# Reshaping a minibinder for a DprA winged helix domain-containing protein

The target is a DprA winged helix domain-containing protein from Actinomycetes, possibly a single domain of it. Its site is largely helical, with nonpolar side chains interspersed among arginines and glutamates.

Target sequence: MTTVFDSALAELNERHRDEVLAAFAALEHGREPVAEAQLLALRDATVRRDLQRLLYRLGRTLVRVGSTHWTSGFRDDVTEQLAAEGATAQSRTDRAVLVLVLVHSVAIPRSQGLVSGDSWTSAHPTSVDELTRYTQLPRGEIRPALQRLRAAGLVQIAPPRGRSAVVDGPAYLPGPALHRLTKAARERLEHELILAAAPDSPLAAAIRARRPPERPPERNGDT

Starting minibinder, 93 residues: MRRRREREREIEEEAREYFKIFGVSEEDSEKALKALRKSEREEGEISPREVDPANLWRLYLLRVLQFSPFERFLAQISPSSGLEEALRKLLKR

The predicted pose of the binder on its target:
Amino acid sequence: MTTVFDSALAELNERHRDEVLAAFAALEHGREPVAEAQLLALRDATVRRDLQRLLYRLGRTLVRVGSTHWTSGFRDDVTEQLAAEGATAQSRTDRAVLVLVLVHSVAIPRSQGLVSGDSWTSAHPTSVDELTRYTQLPRGEIRPALQRLRAAGLVQIAPPRGRSAVVDGPAYLPGPALHRLTKAARERLEHELILAAAPDSPLAAAIRARRPPERPPERNGDT
Amino acid sequence: MRRRREREREIEEEAREYFKIFGVSEEDSEKALKALRKSEREEGEISPREVDPANLWRLYLLRVLQFSPFERFLAQISPSSGLEEALRKLLKR
């Protein structure tokens, strides 16, 4: 039986096939977004369209990062199916730590107008000291959670910024795996984080004004 | 039914565990759960008057943690080595 990948590959323009496969490999295996200058299948709109067709047949899609970079991620409908199955590797502790990093490094700065566009690149690191203020978790549990999240690409260590950063110890930013969210998924998650982190902000008020009254979410166990 | 009540109990137990992680007292946790149940029944927002303002953001974080946008996000980047390995093998062909 021919696989979906083999079938999708056979449908490609033969002249573009090698370039599409090179970009597919770079996007699917890479930790970091790929600069479009590095690959023809990202630079050229016609070849990029063939790459997108291949990804789409596999339940994936291209995701633009900033103005010049790309990654891949699951289509939103596939993400819905994965969430309905309820499986995740992150423990309750890891999830709590991650959401606090996103609140401090993304949602709060966004609500204050300090984070640009639809990029989750942030200049607002979250320190271990900050995490200890919002949890009952000892440092001996927080640090391993951050290491597991870092290994998953969900957080990264912030670059040092002068002597103060060295003295204060490591701080964390959102990781490169977060770029694999589609624009729609990032926007929805960010809106929920802003409503949580800065409920009285003008941005939270604008979010509420544009959406229907909030409803209880579905649980994975119910699907 | 029994199944619905079991799921509601599981959701509330998960919420209490997150509140413990966030350092919310048992008393404040119960107030927050009451406010959350009311909000879900009436499809409205949680009033600041119904919870201590210092804990309101933690209650909204619980909504993020238990609601499908966050779970869909985590499922997307789950370290399911089986799925990633399958994709890696396809790319080598």
């Amino acid at each position: 039986m021919t696989t979906v990948f083999d079938s999708a590959l056979a449908e490609l323009n033969e002249r573009h096939r090698d370039e599409v496969l090179a970009a597919f490999a770079a996007l699917e295996h890479g930790r970091e977004p790929v600069a479009e200058a590095q690959l023809l299948a990202l630079r050229d709109a016609t070849v990029r369209r063939d790459l997108q067709r291949l990804l789409y047949r596999l339940g994936r899609t291209l995701v633009r990062v900033g103005s010049t970079h790309w990654t891949s991620g699951f289509r939103d409908d596939v993400t819905e199916q994965l969430a309905a199955e309820g499986a995740t590797a992150q423990s309750r502790t890891d999830r709590a730590v991650l959401v606090l990093v996103l609140v401090h490094s993304v949602a709060i700065p966004r609500s204050q107008g300090l984070v640009s566009g639809d990029s989750w690149t942030s200049a607002h690191p979250t320190s271990v000291d900050e995490l200890t203020r919002y949890t009952q978790l000892p440092r001996g549990e927080i640090r391993p959670a951050l290491q597991r999240l870092r290994a998953a690409g969900l957080v990264q260590i912030a670059p040092p910024r002068g002597r103060s950063a060295v003295v204060d110890g490591p701080a964390y930013l959102p990781g490169p795996a977060l770029h694999r969210l589609t624009k729609a998924a990032r926007e929805r998650l960010e809106h929920e984080l802003i409503l949580a982190a800065a409920p009285d902000s003008p941005l939270a008020a604008a979010i509420r004004a544009r959406r229907p009254p909030e409803r209880p979410p579905e649980r994975n166990g119910d699907t | 039914m029994r199944r619905r009540r079991e799921r509601e109990r599981e959701i509330e137990e998960e919420a209490r565990e997150y509140f413990k992680i966030f350092g919310v007292s048992e008393e404040d946790s119960e107030k927050a759960l009451k406010a959350l149940r009311k909000s879900e029944r009436e499809e409205g927002e949680i009033s600041p008057r119904e919870v201590d303002p210092a804990n309101l953001w933690r209650l909204y974080l619980l909504r993020v943690l238990q609601f499908s946008p966050f779970e869909r996000f985590l499922a997307q980047i789950s370290p399911s080595s089986g799925l990633e390995e399958a994709l890696r093998k396809l790319l080598k062909r």

Every structure and binding outcome here is a computed prediction, not a measurement. Each design is compared with the parent sequence, the best one so far. Residues belong to the binder unless labelled as the target's.

## Design 1: I21H

I21H ranks far lower. In helix 1, I21 rests against target R92, T135 and L137, while its backbone hydrogen-bonds to that of target Q136. The variant cannot be placed reliably, suggesting that a polar ring is a poor replacement for this branched hydrocarbon.

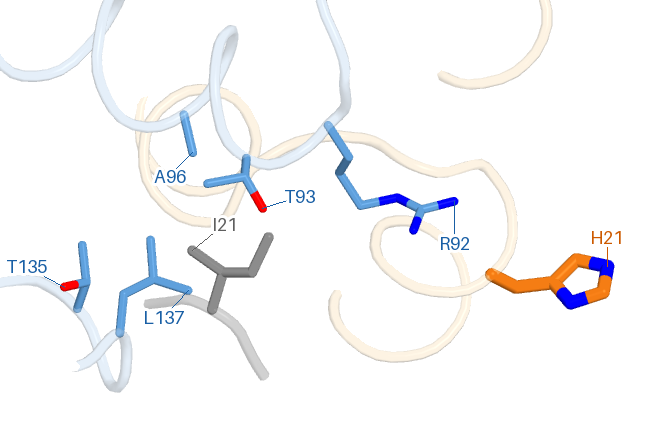
I21H overlaid on the parent pose near target R92, T135 and L137, with the old side chain gray, the new orange and target residues blue. Throughout, dashed lines are the polar contacts of just the one model drawn; some don't hold up in repeat predictions, and the text doesn't count them.

## Design 2: F67V/P69A/F70K/F73V

With F67V/P69A/F70K/F73V, predicted binding is greatly reduced. F67 has no consistent partner, but in helix 4, P69 meets target R188, and F70 and F73 together cover target L98, L154, L178, L181 and L189. Adding charge and removing bulk probably spoils this leucine-rich contact, and no dependable pose remains.

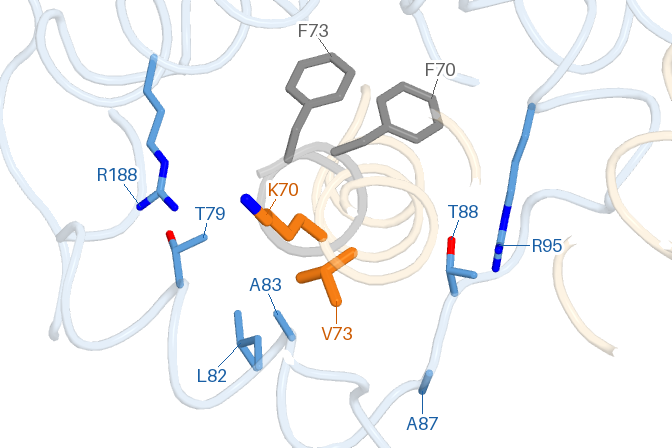
F73V and F70K overlaid on the parent pose, with target L82, R95 and R188.

## Design 3: E40S/R58Q/R63K/V64A

E40S/R58Q/R63K/V64A ranks much lower. Only V64, in helix 3, has a firm contact, with target E192; R58 just grazes target Y134. Alanine may leave a gap, but the new pose is uncertain and these contacts hardly explain so large a drop.

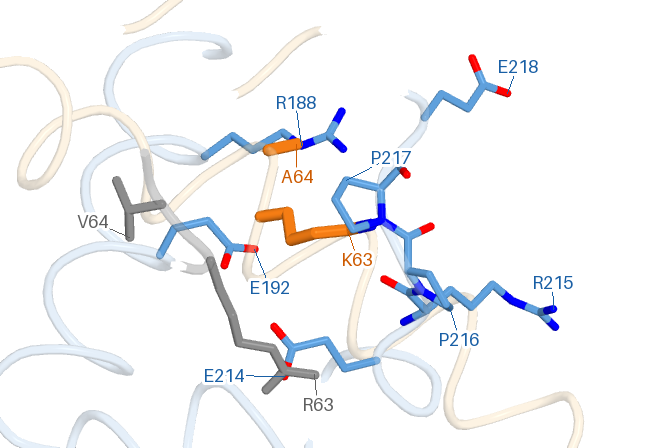
V64A and R63K on the parent pose, with target R188, E192 and E214.

## Design 4: Q76F/S78W

Predicted binding is sharply reduced by Q76F/S78W. Q76, in helix 4, hydrogen-bonds to target T79 and the target F74 backbone, while loop residue S78 brushes target T88 and A89. Phenylalanine cannot supply those bonds and tryptophan may crowd the loop; either could explain the unsettled pose.

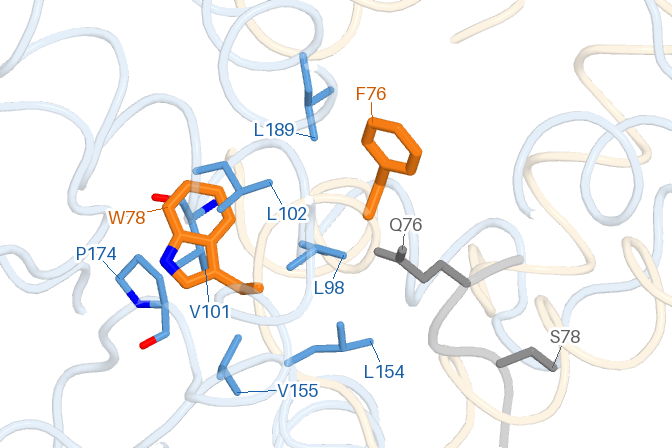
Q76F and S78W on the parent pose, with target L98, L154 and L189.

## Design 5: Q76L

Q76L alone ranks lower, without a trustworthy pose. Leucine approaches glutamine in size but lacks its amide. The hydrogen bonds to target F74 and T79 therefore seem to contribute something that filling the space cannot.

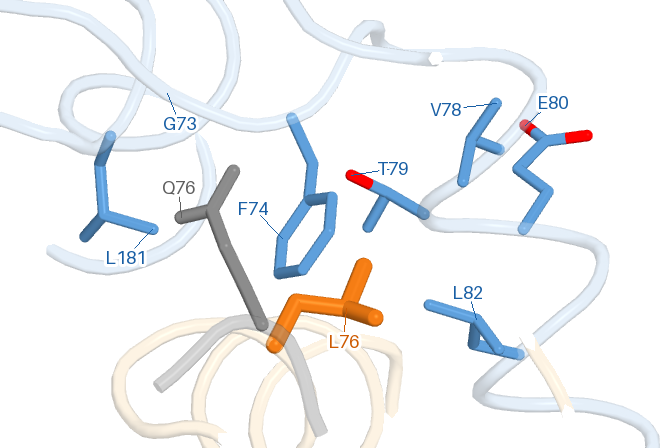
Q76L among target F74, T79 and L181.

## Design 6: L61G/F67V

For L61G/F67V, predicted binding is reduced and placement is uncertain. L61 lies against target V99 and A196, whereas F67 makes no lasting contact. Glycine removes the packing side chain, and both replacements have low helix propensity, so helix 3 may also loosen.

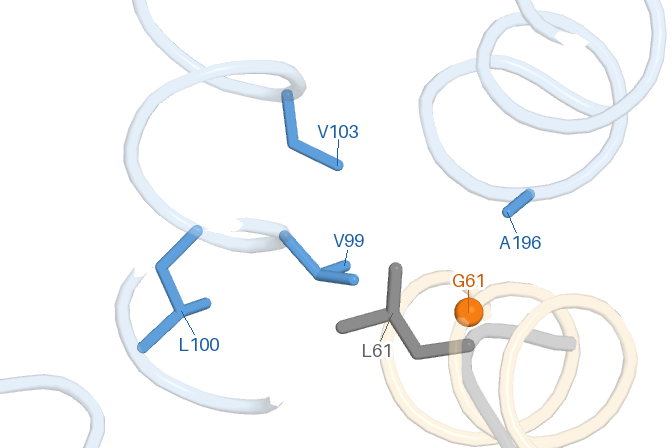
L61G beside target V99, L100 and A196.

## Design 7: E14D

E14D ranks higher and enters the parent sequence. Aspartate keeps the salt bridge from helix 1 to target R92, and its shorter chain may cost less to immobilize. Elsewhere, L61 loses target A196 and Q76 its bond to target T79, so contacts alone do not explain the gain.

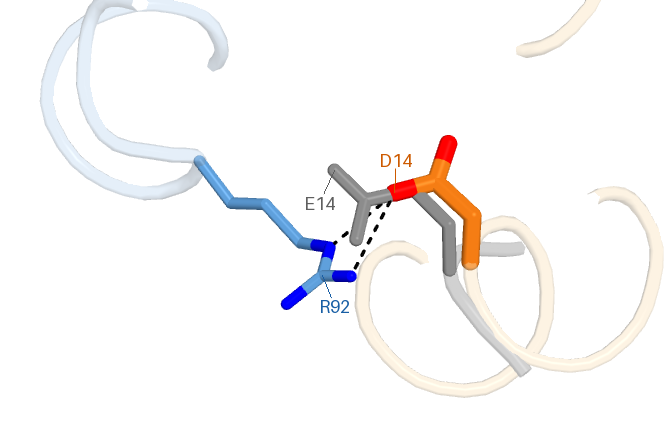
E14D beside target R92.

## Design 8: E43Q/L61Q/L74I/A86Y

E43Q/L61Q/L74I/A86Y ranks far lower, with no reliable placement. In the parent sequence, L61 touches target V99 and L74 touches target R95, while E43 and A86 lack steady partners. A polar amide beside valine, or a beta-branched residue within helix 4, could be responsible.

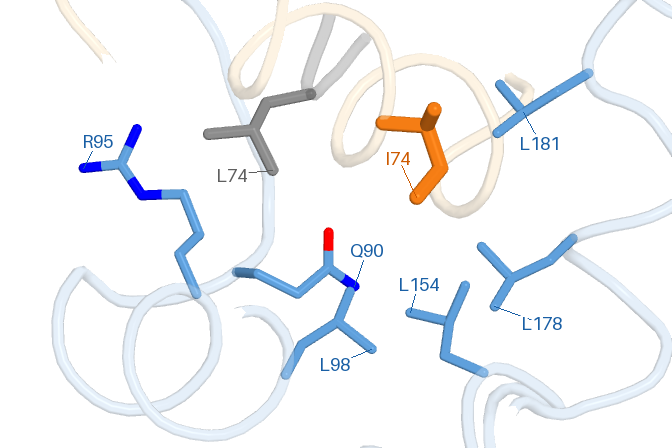
L74I among target Q90, R95 and L98.

## Design 9: R93Y

After R93Y, predicted binding is greatly reduced. This last residue of the binder has no persistent target contact, and the variant's pose is unreliable. A positive charge is removed, but the contacts offer no explanation.

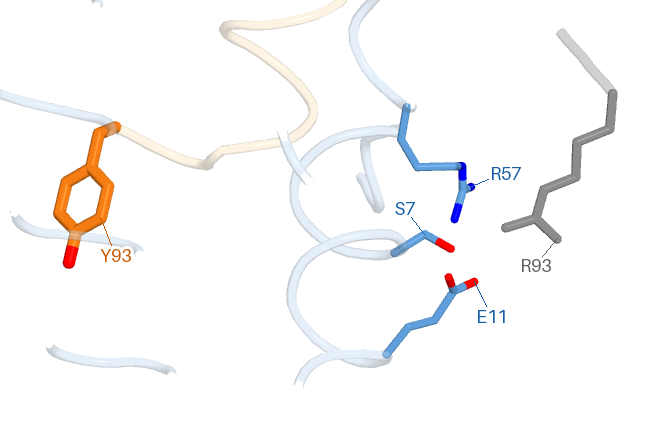
R93Y on the parent pose, with target S7, E11 and R57.

## Design 10: F22L/F73L

The pair F22L/F73L ranks much lower and leaves the pose unresolved. F22 covers target A96 and L100, and F73 sits among target L98, L178, L181 and L189. Leucine is also hydrophobic, so ring shape or reach probably matters at one or both positions.

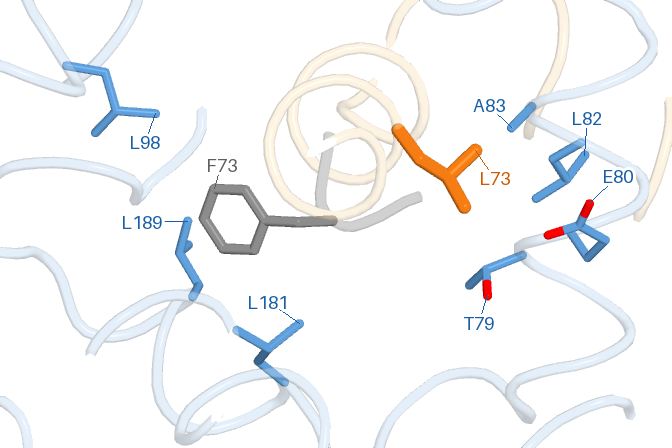
F73L on the parent pose, with target L98, L181 and L189.

## Design 11: R72K/F73H/A75L/A86K

Predicted binding is improved with R72K/F73H/A75L/A86K, and all four substitutions carry forward. K72 preserves the salt bridge to target E80. H73 keeps a ring against target L181 and L189, trading target L98 and L178 for A185. L75 extends alanine's contacts with target L82 and A83 to A87, and K86 brings helix 5 against target L82.

Y18 also gains a hydrogen bond to target R95. Fuller packing around target L82 plausibly helps, although no single substitution can take the credit.

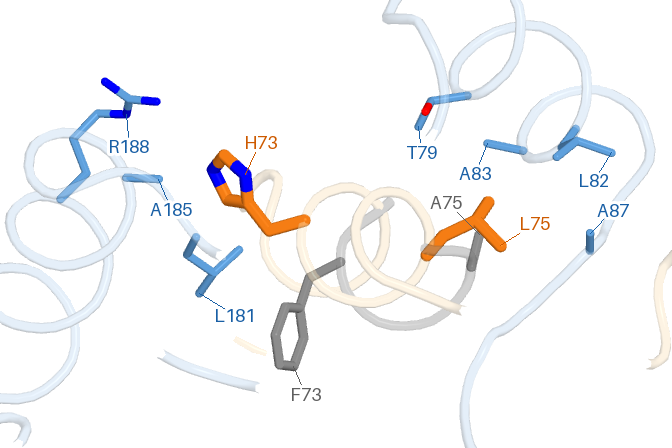
A75L and F73H with target L82, A87, L181 and A185.

## Design 12: Y18M/I21L/Q76L/P79W

Y18M/I21L/Q76L/P79W ranks far lower and cannot be positioned with confidence. It removes the hydroxyl that bonds to target R95 and the amide that bonds to target F74 and D76. Those losses are plausible causes, as are altered packing beside target L137 and added bulk where P79 skims target R60.

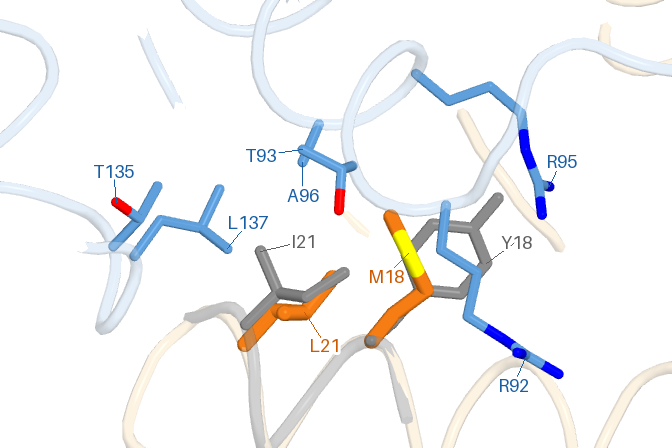
I21L and Y18M with target R92, R95 and L137.

## Design 13: L74K/L75R/Q76A/K86L

With L74K/L75R/Q76A/K86L, predicted binding is strongly reduced and no clear pose emerges. Charges replace leucines that face target L98, L82 and A83, alanine removes the Q76 amide, and leucine replaces the lysine beside target L82. Helix 4 probably loses its match to both nonpolar and polar partners.

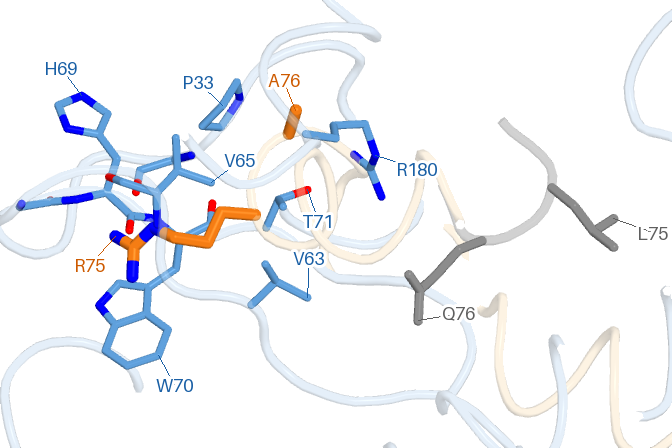
Q76A and L75R on the parent pose, with target W70, T71 and R180.

## Design 14: E45M/I77L

E45M/I77L ranks higher and becomes the parent sequence. Loop residue E45 has no regular partner, but methionine reaches target P199. L77 retains isoleucine's contacts with target R180 and L181 and adds target L154 and L178, perhaps because it branches farther from the backbone. Either gain could help, as could a new hydrogen bond from S68 to target E192.

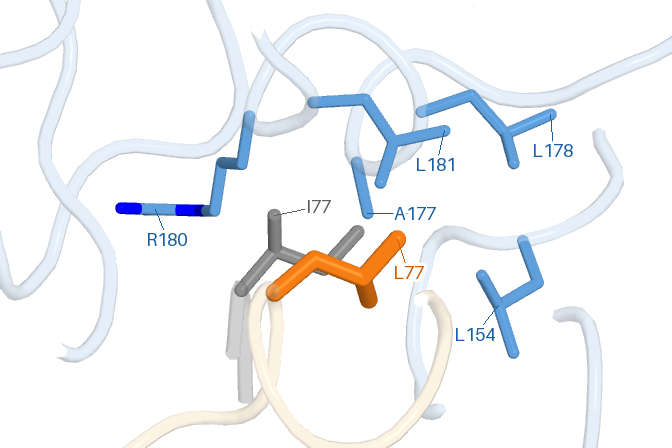
I77L among target L154, L178, R180 and L181.

## Design 15: W57R/Y60R/L75F/R88M

W57R/Y60R/L75F/R88M ranks much lower, and the binder shifts. W57 spans target L100, V103, Y134 and A197, whereas arginine only grazes target A196. F75 gives up target T79, L82 and A83. R60 keeps tyrosine's partners and M88 stays peripheral, making lost packing at positions 57 and 75 the likelier cause.

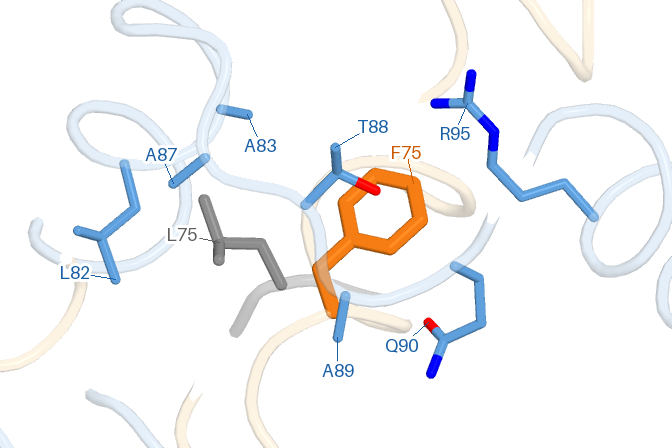
L75F with target L82, A83, A87 and T88.

## Design 16: W57F/Q66V

For W57F/Q66V, predicted binding is improved, and both substitutions are kept. F57 holds target V103 and Y134 while releasing target L100 and A197, so a smaller aromatic appears sufficient. Position 66 has no stable contact before or after, and Q76 regains its bond to target T79. Which substitution helps is unresolved.

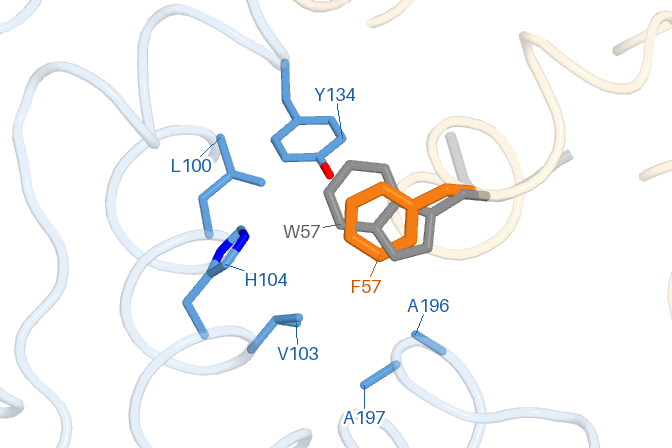
W57F with target L100, V103 and Y134.

## Design 17: R5Y/K86L

R5Y/K86L ranks far lower. Position 5 remains without a steady partner, while position 86 leaves target E85 and A87 for target L58, and Q76 loses its backbone-to-backbone bond with target F74. Lysine may hold helix 5 better beside the target's glutamate, though R5Y could also contribute.

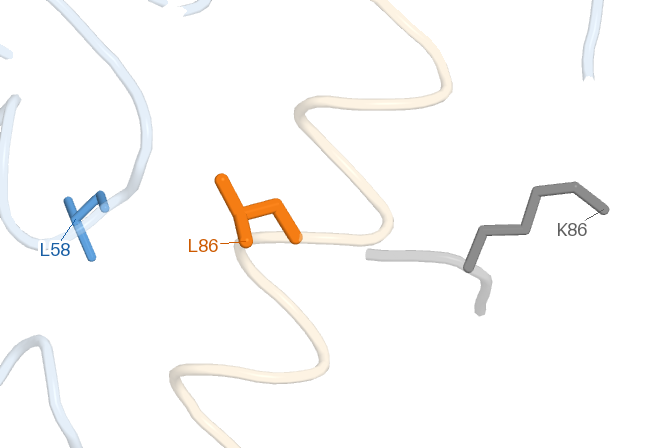
K86L near target L58, with the old binder overlaid on the new pose.

## Design 18: D14W/M45Y

Predicted binding is essentially unchanged by D14W/M45Y, so the parent sequence stays. W14 replaces the salt bridge to target R92 with packing, and Y45 keeps target R208 but loses target P199. E17 now forms a salt bridge with target R92, which may compensate.

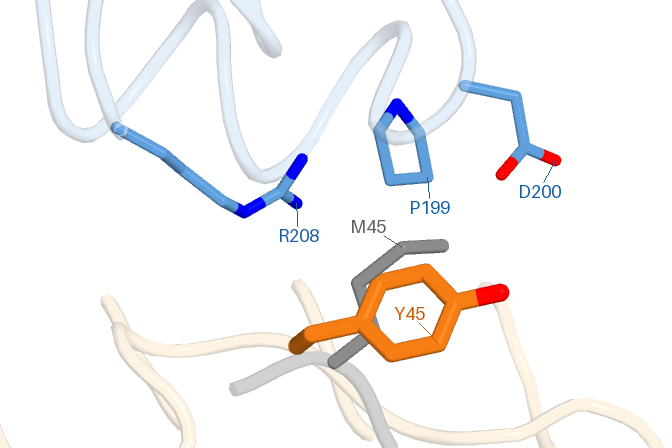
M45Y with target P199, D200 and R208.

## What this target wants from a binder

Design 16 is the best overall. It carries E14D/E45M/W57F/Q66V/R72K/F73H/A75L/I77L/A86K, ranks far higher than the start and has a confidently predicted interface.

Final sequence: MRRRREREREIEEDAREYFKIFGVSEEDSEKALKALRKSEREEGMISPREVDPANLFRLYLLRVLVFSPFEKHLLQLSPSSGLEEKLRKLLKR

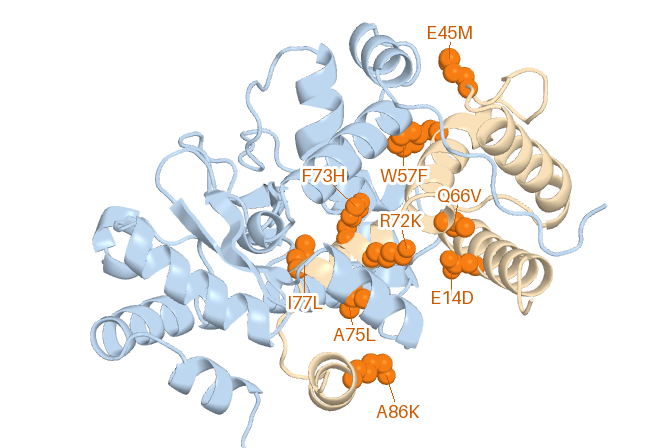
The final complex, with the target pale blue, the binder pale orange and substituted side chains as orange spheres.

The predictions favor a largely hydrophobic helix 4, with F70, L74 and L77 against the target's leucine-rich surface and L75 beside target L82. Position 73 accommodates a phenylalanine or histidine ring. Glutamine is preferred at 76, where its amide bonds to the target's backbone and polar groups, and a positive residue at 72 pairs with target E80.

Elsewhere, they favor isoleucine at 21, aromatics at 18, 22 and 57, aliphatic side chains at 61 and 64, and an acid near target R92, with aspartate preferred over glutamate at 14. M45 and K86 extend the interface at its edges.

The changes to avoid are removing the Q76 amide, putting histidine at 21, and charging or stripping down the hydrophobic anchors, although evidence on the anchors comes from combined substitutions. Even positions without contacts need checking, as R93Y shows.